Client: The target is a PadR family transcriptional regulator from Actinomycetes.

Target sequence: MASIRLTRPTLEVLQVLLASTDDDPAWGLRICEEAALGSGTVYPILDRLTERGWIASQEEVVPHPGRPARRFYTLTGTGRKLAEEAVRSRLGQRGTPSPALGADA

Starting minibinder: SLKEKLIRVMKKYAEVQLKYDPEGKRLYKRLLKKVESKEEVTEKEVRAILQVLIMIMGYEPEQQEEMMKKLLEEIKNQ

Consultant: Every structure and effect discussed here is a computed prediction, with no binding measurements behind it.

Client: Binder E62 forms a salt bridge with target R71. Is the E62Q mutant predicted to bind more strongly?

Consultant: No, it appears to bind far more weakly than the start, and it has no reliable placement on the target. Glutamine keeps the size but drops the charge, so the attraction to R71 probably matters in this design.

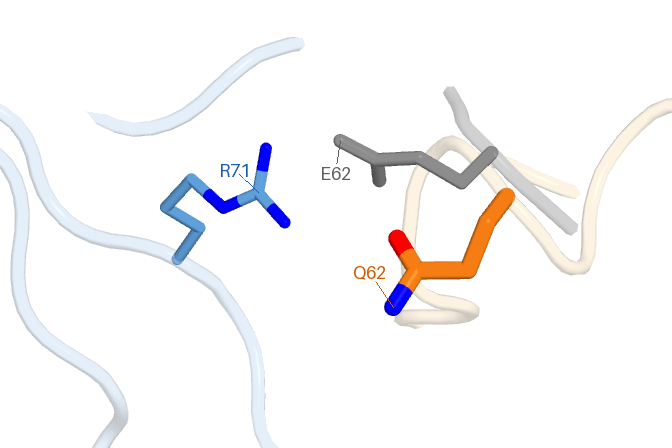
E62Q overlaid on the earlier pose, with the old side chain gray, the new one orange and target R71 blue. These views use one predicted model apiece and draw its polar contacts as dashes; the discussion ignores those that don't recur across predictions.

Client: Binder M55 rests against target L29, S39 and Y43, while binder E60 touches target R71 and hydrogen-bonds to its backbone. Suppose M55V and E60M are introduced. What happens?

Consultant: Predicted binding weakens sharply, leaving the complex uncertain. Valine shortens the reach and methionine cannot replace glutamate's polar contact, so either could be responsible.

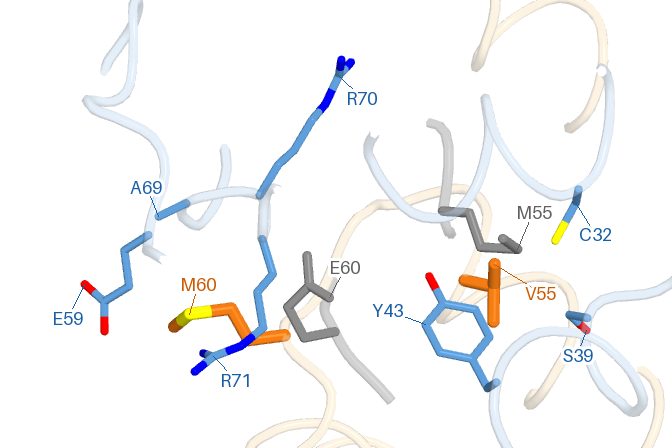
M55V and E60M, with target S39, Y43 and R71.

Client: Binder Q51, in helix 3, only grazes target S39. Does Q51K make a better or a worse binder?

Consultant: A much worse one, by prediction, with no settled binding mode. So slight a contact hardly explains that, though added positive charge may be unwelcome at this arginine-bearing site.

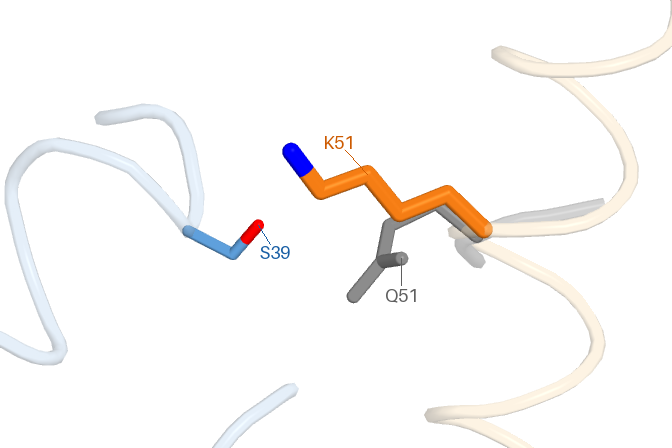
Q51K beside target S39.

Client: In a binder loop, G58 skims target residues R67 to R70, and Y59 leans on target P68. Is G58D with Y59M favourable or unfavourable?

Consultant: Strongly unfavourable, as modelled, and no dependable complex emerges. The loop may need glycine's flexibility, an aromatic ring against the proline, or both.

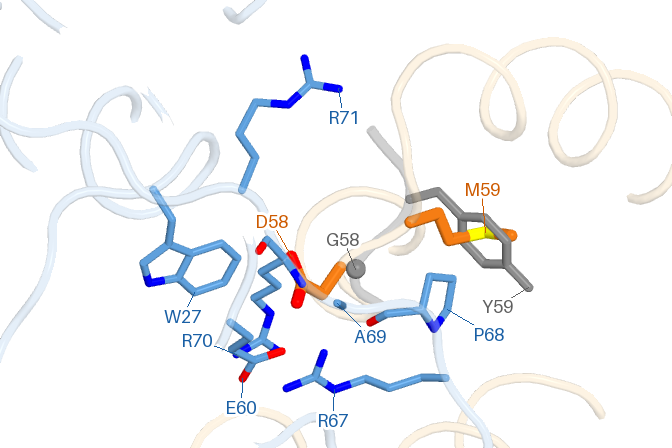
G58D and Y59M overlaid on the earlier pose, with target R67, P68, A69 and R70.

Client: Is E60Y, replacing the binder glutamate that bonds to the backbone of target R71, predicted to strengthen binding?

Consultant: No, binding appears far weaker, and the binder's position is unclear. A bulky, neutral ring probably suits the space beside this arginine less well than a carboxylate.

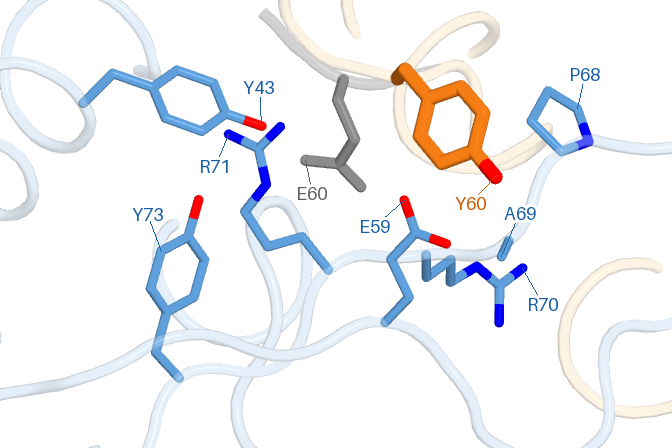
E60Y overlaid on the earlier pose, with target Y43, R71 and Y73.

Client: Binder R30, in helix 2, makes a salt bridge to target E33. Suppose R30I is introduced. What follows?

Consultant: Binding is expected to fall steeply, with no trustworthy arrangement of the two chains. Isoleucine is short and uncharged, so losing the ion pair is the likely cause.

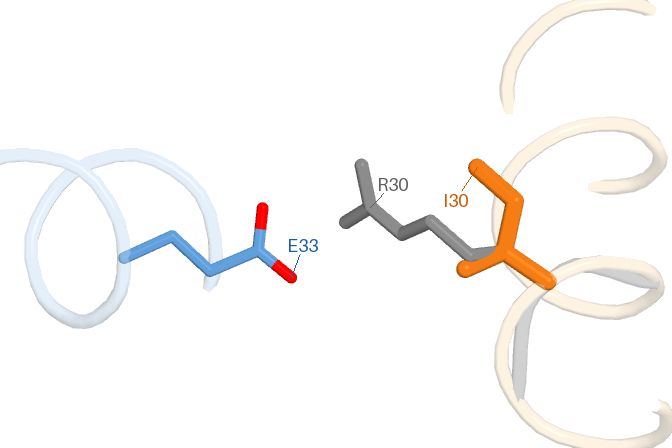
R30I overlaid on the earlier pose, with target E33.

Client: Binder M55 meets target L29, S39 and Y43, and binder G58 lies lightly against the target's R67 loop. Is the mutant with M55Y and G58F better or worse?

Consultant: Far worse in the prediction, which cannot place it with confidence. The large rings may crowd the interface, though their effects cannot be separated.

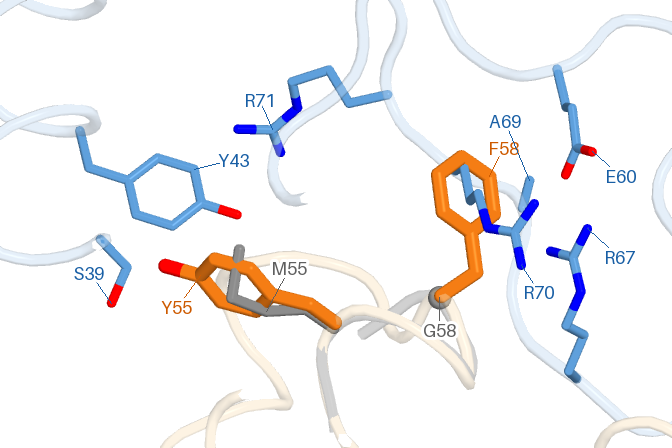
M55Y and G58F overlaid on the earlier pose, with target S39, Y43, R67 and R70.

Client: In binder helix 1, Q17 contacts target G66 and L18 brushes target R67. State whether Q17N with L18F is favourable.

Consultant: It is predicted to be very unfavourable, with no clear docking. Asparagine may fall short of the target loop, or phenylalanine may be too bulky beside it.

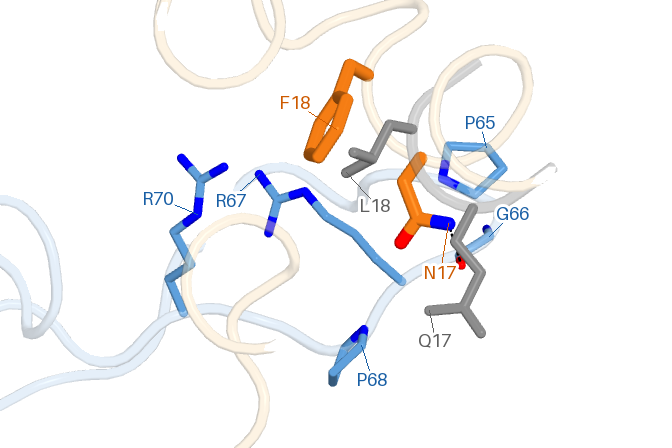
Q17N and L18F, with target G66, R67 and P68.

Client: Binder E23, in helix 2, has no lasting target contact. Is E23F predicted to bind more strongly?

Consultant: No, much more weakly, and its placement becomes unreliable. The contacts do not explain why. The starting sequence remains the best design so far.

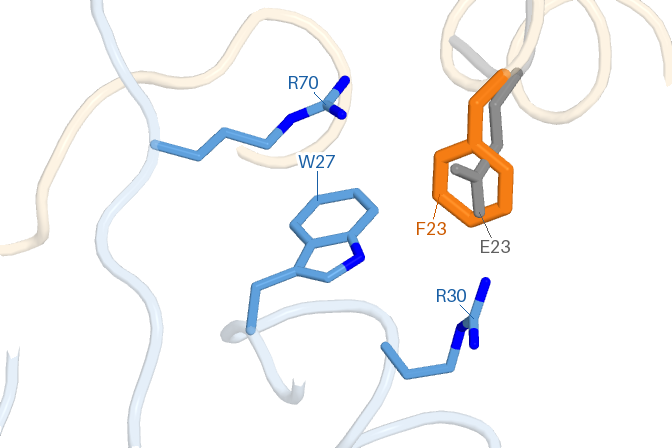
E23F overlaid on the earlier pose, with target W27, R30 and R70.

Client: Binder Q17 sits against target G66, and binder V52 against target L29. Suppose Q17M and V52T come in together. What happens?

Consultant: Predicted binding improves, making this the best design so far, and both substitutions carry forward. M17 lies against target R67, while T52, shaped much like valine, still meets L29. Methionine may suit the hydrocarbon part of the arginine, but neither substitution is tested alone.

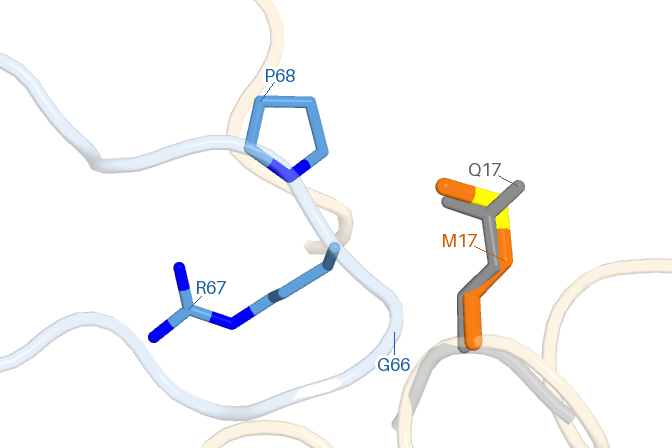
Q17M, with target G66, R67 and P68.

Client: Binder G58 just reaches the target's R67 loop, and binder E62 pairs with target R71. Do G58I and E62W make this new design better or worse?

Consultant: Much worse, as computed, with no credible bound arrangement. As in earlier mutants, replacing the glycine or removing the charge could be the cause.

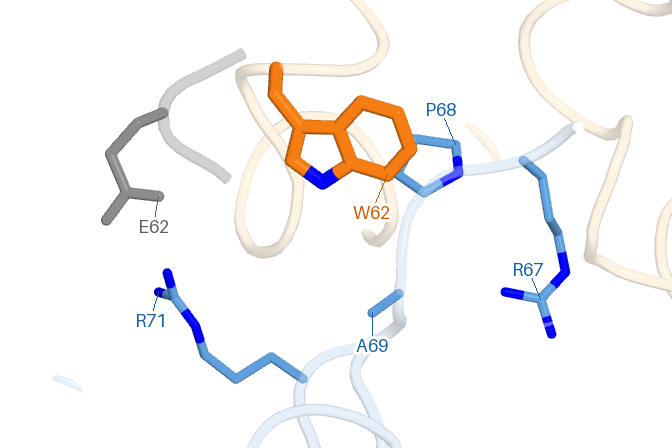
E62W overlaid on the earlier pose, with target R67, P68, A69 and R71.

Client: Binder M55 now touches target G28, L29, S39 and Y43, and binder E60 forms a salt bridge with target R71. Is M55T with E60T favourable or unfavourable?

Consultant: Highly unfavourable in the prediction, and the complex is poorly defined. Threonine is short and neutral, so it probably supplies neither methionine's reach nor glutamate's charge.

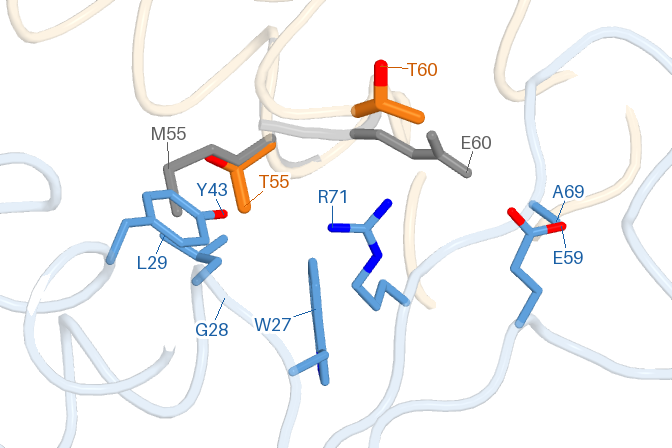
M55T and E60T overlaid on the earlier pose, with target G28, L29, Y43 and R71.

Client: Binder K11 in helix 1 and E65 in helix 4 make no consistent target contact. Is the mutant with K11E and E65P predicted to bind more strongly?

Consultant: Yes, it appears to, and both join the best design so far. Neither new residue engages the target, although binder M17 gains target G66 and binder M55 loses target G28. The contacts offer no clear explanation, and the effect may be indirect.

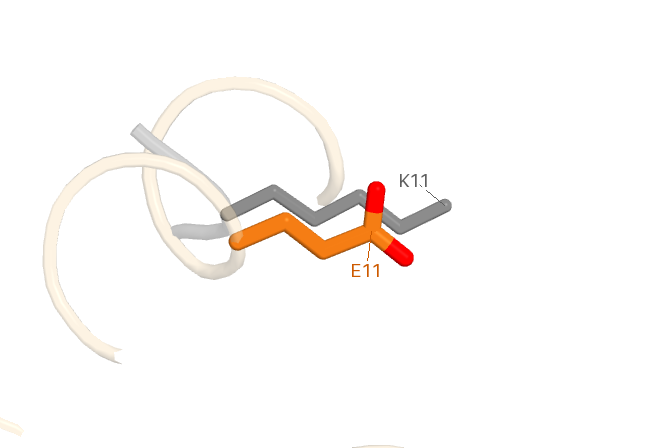
K11E, with no target residue near enough to draw.

Client: Binder Q51 now hydrogen-bonds to target S39, and binder P61, in helix 4, rests on target Y43. Suppose Q51N and P61W are introduced. What follows?

Consultant: Binding is expected to improve, and both are kept. N51 retains the hydrogen bond, while W61 covers target G40 as well as Y43. Binder M55 trades Y43 for target C32. Binder E60 gives up its R71 salt bridge, leaves the like charge of target E59, touches Y43 and hydrogen-bonds to target Y73. Tryptophan may fill the room over G40, which has no side chain, though N51 could share the credit.

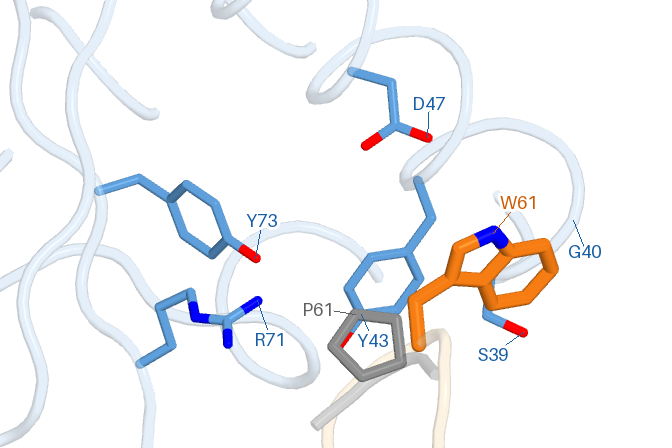
P61W, with target S39, G40, Y43 and D47.

Client: Binder Y13, in helix 1, has no persistent contact with the target. Does Y13E give a better or a worse binder?

Consultant: A far worse one, by prediction. E13 also stays off the target, but binder T52 loses target L29 and binder E60 loses target Y43 and R71. Meanwhile, binder V16 gains target P65 and G66, and binder L27 gains L29. The tyrosine may support the binder's own fold, so that replacing it shifts the interface.

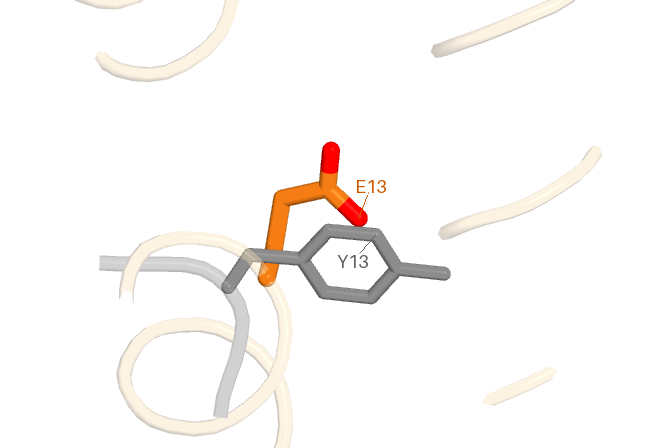
Y13E, with no target residue within drawing range.

Client: Binder L27 contacts target W27, and binder W61 covers target G40 and Y43. State whether L27A with W61P is favourable.

Consultant: It is modelled as strongly unfavourable. A27 merely grazes target L29, and P61 keeps only Y43. Binder E23 picks up W27 and binder E60 regains its salt bridge, but binder Q64 loses its hydrogen bond to Y43. Both substitutions shrink a nonpolar contact, which probably outweighs the gains.

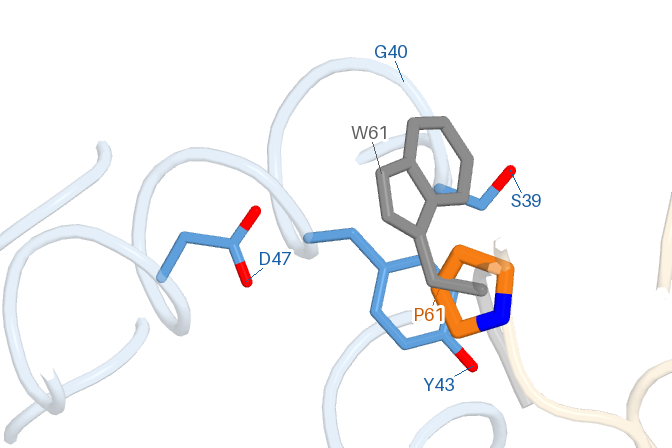
W61P, with target S39, G40, Y43 and D47.

Client: Binder Y20, in a loop, lies on target P65, and binder M55 meets target L29, C32 and S39. Are Y20N and M55I predicted to strengthen binding?

Consultant: No, it appears far weaker, with no convincing fit. Losing the ring against proline could hurt, as could putting a branched side chain where flexible methionine sits.

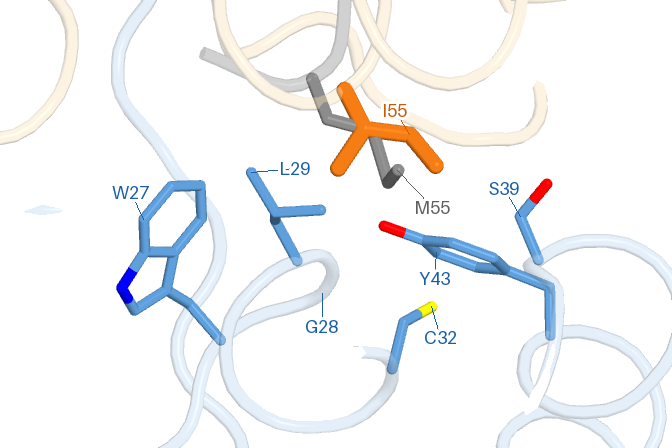
M55I, with target L29, C32, S39 and Y43.

Client: Binder Y20 contacts target P65, and binder Q64, in helix 4, hydrogen-bonds to target Y43. Suppose Y20L and Q64R are introduced. What happens?

Consultant: Computed binding drops greatly, and the binding mode is unresolved. Leucine may be a poor stand-in for the flat ring, or arginine's charge may not suit the surface around Y43.

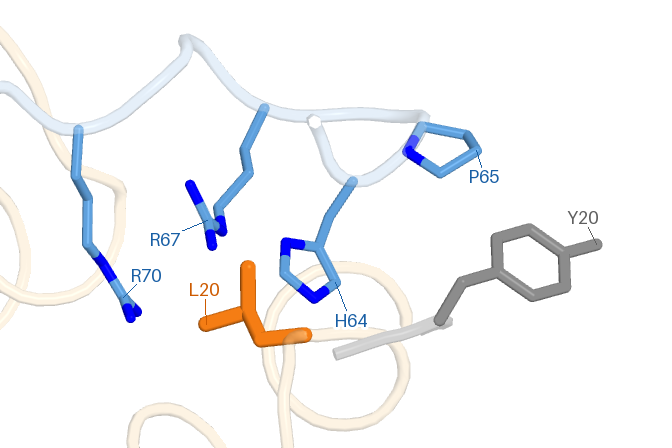
Y20L overlaid on the earlier pose, with target H64, P65, R67 and R70.

Client: Q64F replaces that same binder glutamine, hydrogen-bonded to target Y43. Is the result better or worse?

Consultant: Better than the best design so far, as predicted, so it is kept. F64 lies against Y43, suggesting that contact between aromatic rings more than repays the hydrogen bond. Binder E60 exchanges target Y43 and Y73 for the R71 salt bridge. The gain comes despite like charges approaching, with binder E60 near target E59 and binder E62 near target D47.

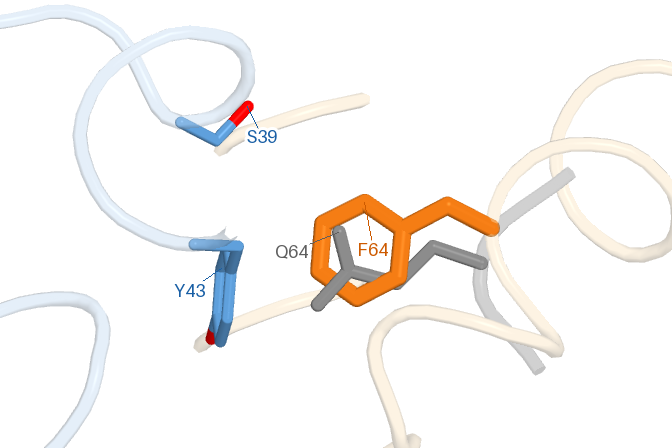
Q64F, with target S39 and Y43.

Client: Which design is best overall?

Consultant: The one carrying K11E, Q17M, Q51N, V52T, P61W, Q64F and E65P. It is predicted to bind far better than the start, with a confidently modelled interface.

Final sequence: SLKEKLIRVMEKYAEVMLKYDPEGKRLYKRLLKKVESKEEVTEKEVRAILNTLIMIMGYEWEQFPEMMKKLLEEIKNQ

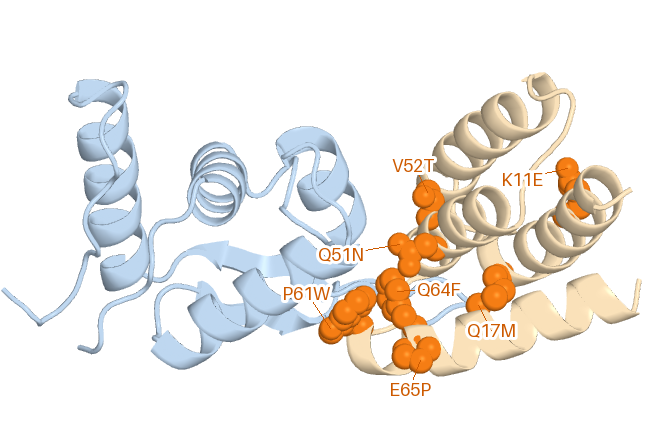
The final complex, with the target pale blue, the binder pale orange and side chains that differ from the start as orange spheres.

Client: What does this target want from a binder?

Consultant: The predictions favour nonpolar cover for its helices. That means binder aromatics W61 and F64 on target Y43, with W61 extending over G40, and flexible M55 with I56 against target L29. Binder L27 covers target W27, and a neutral amide at binder position 51 hydrogen-bonds to target S39.

Along the target's loop, they favour binder M17 against G66 and R67, and binder rings Y20 and Y59 on prolines P65 and P68. Complementary charges complete the interface: binder D21 with target R67 and R70, binder E60 with target R71, and binder R30 with target E33.

They disfavour removing the charge at binder R30, E60 or E62, although E62 ends up without its salt bridge, and they disfavour lysine at position 51. Every mutant replacing binder Y20, M55 or G58 also fares badly, but each carries a second substitution, so those warnings are less certain. Y13E and E23F suggest that even binder positions with no steady hold on the target need care.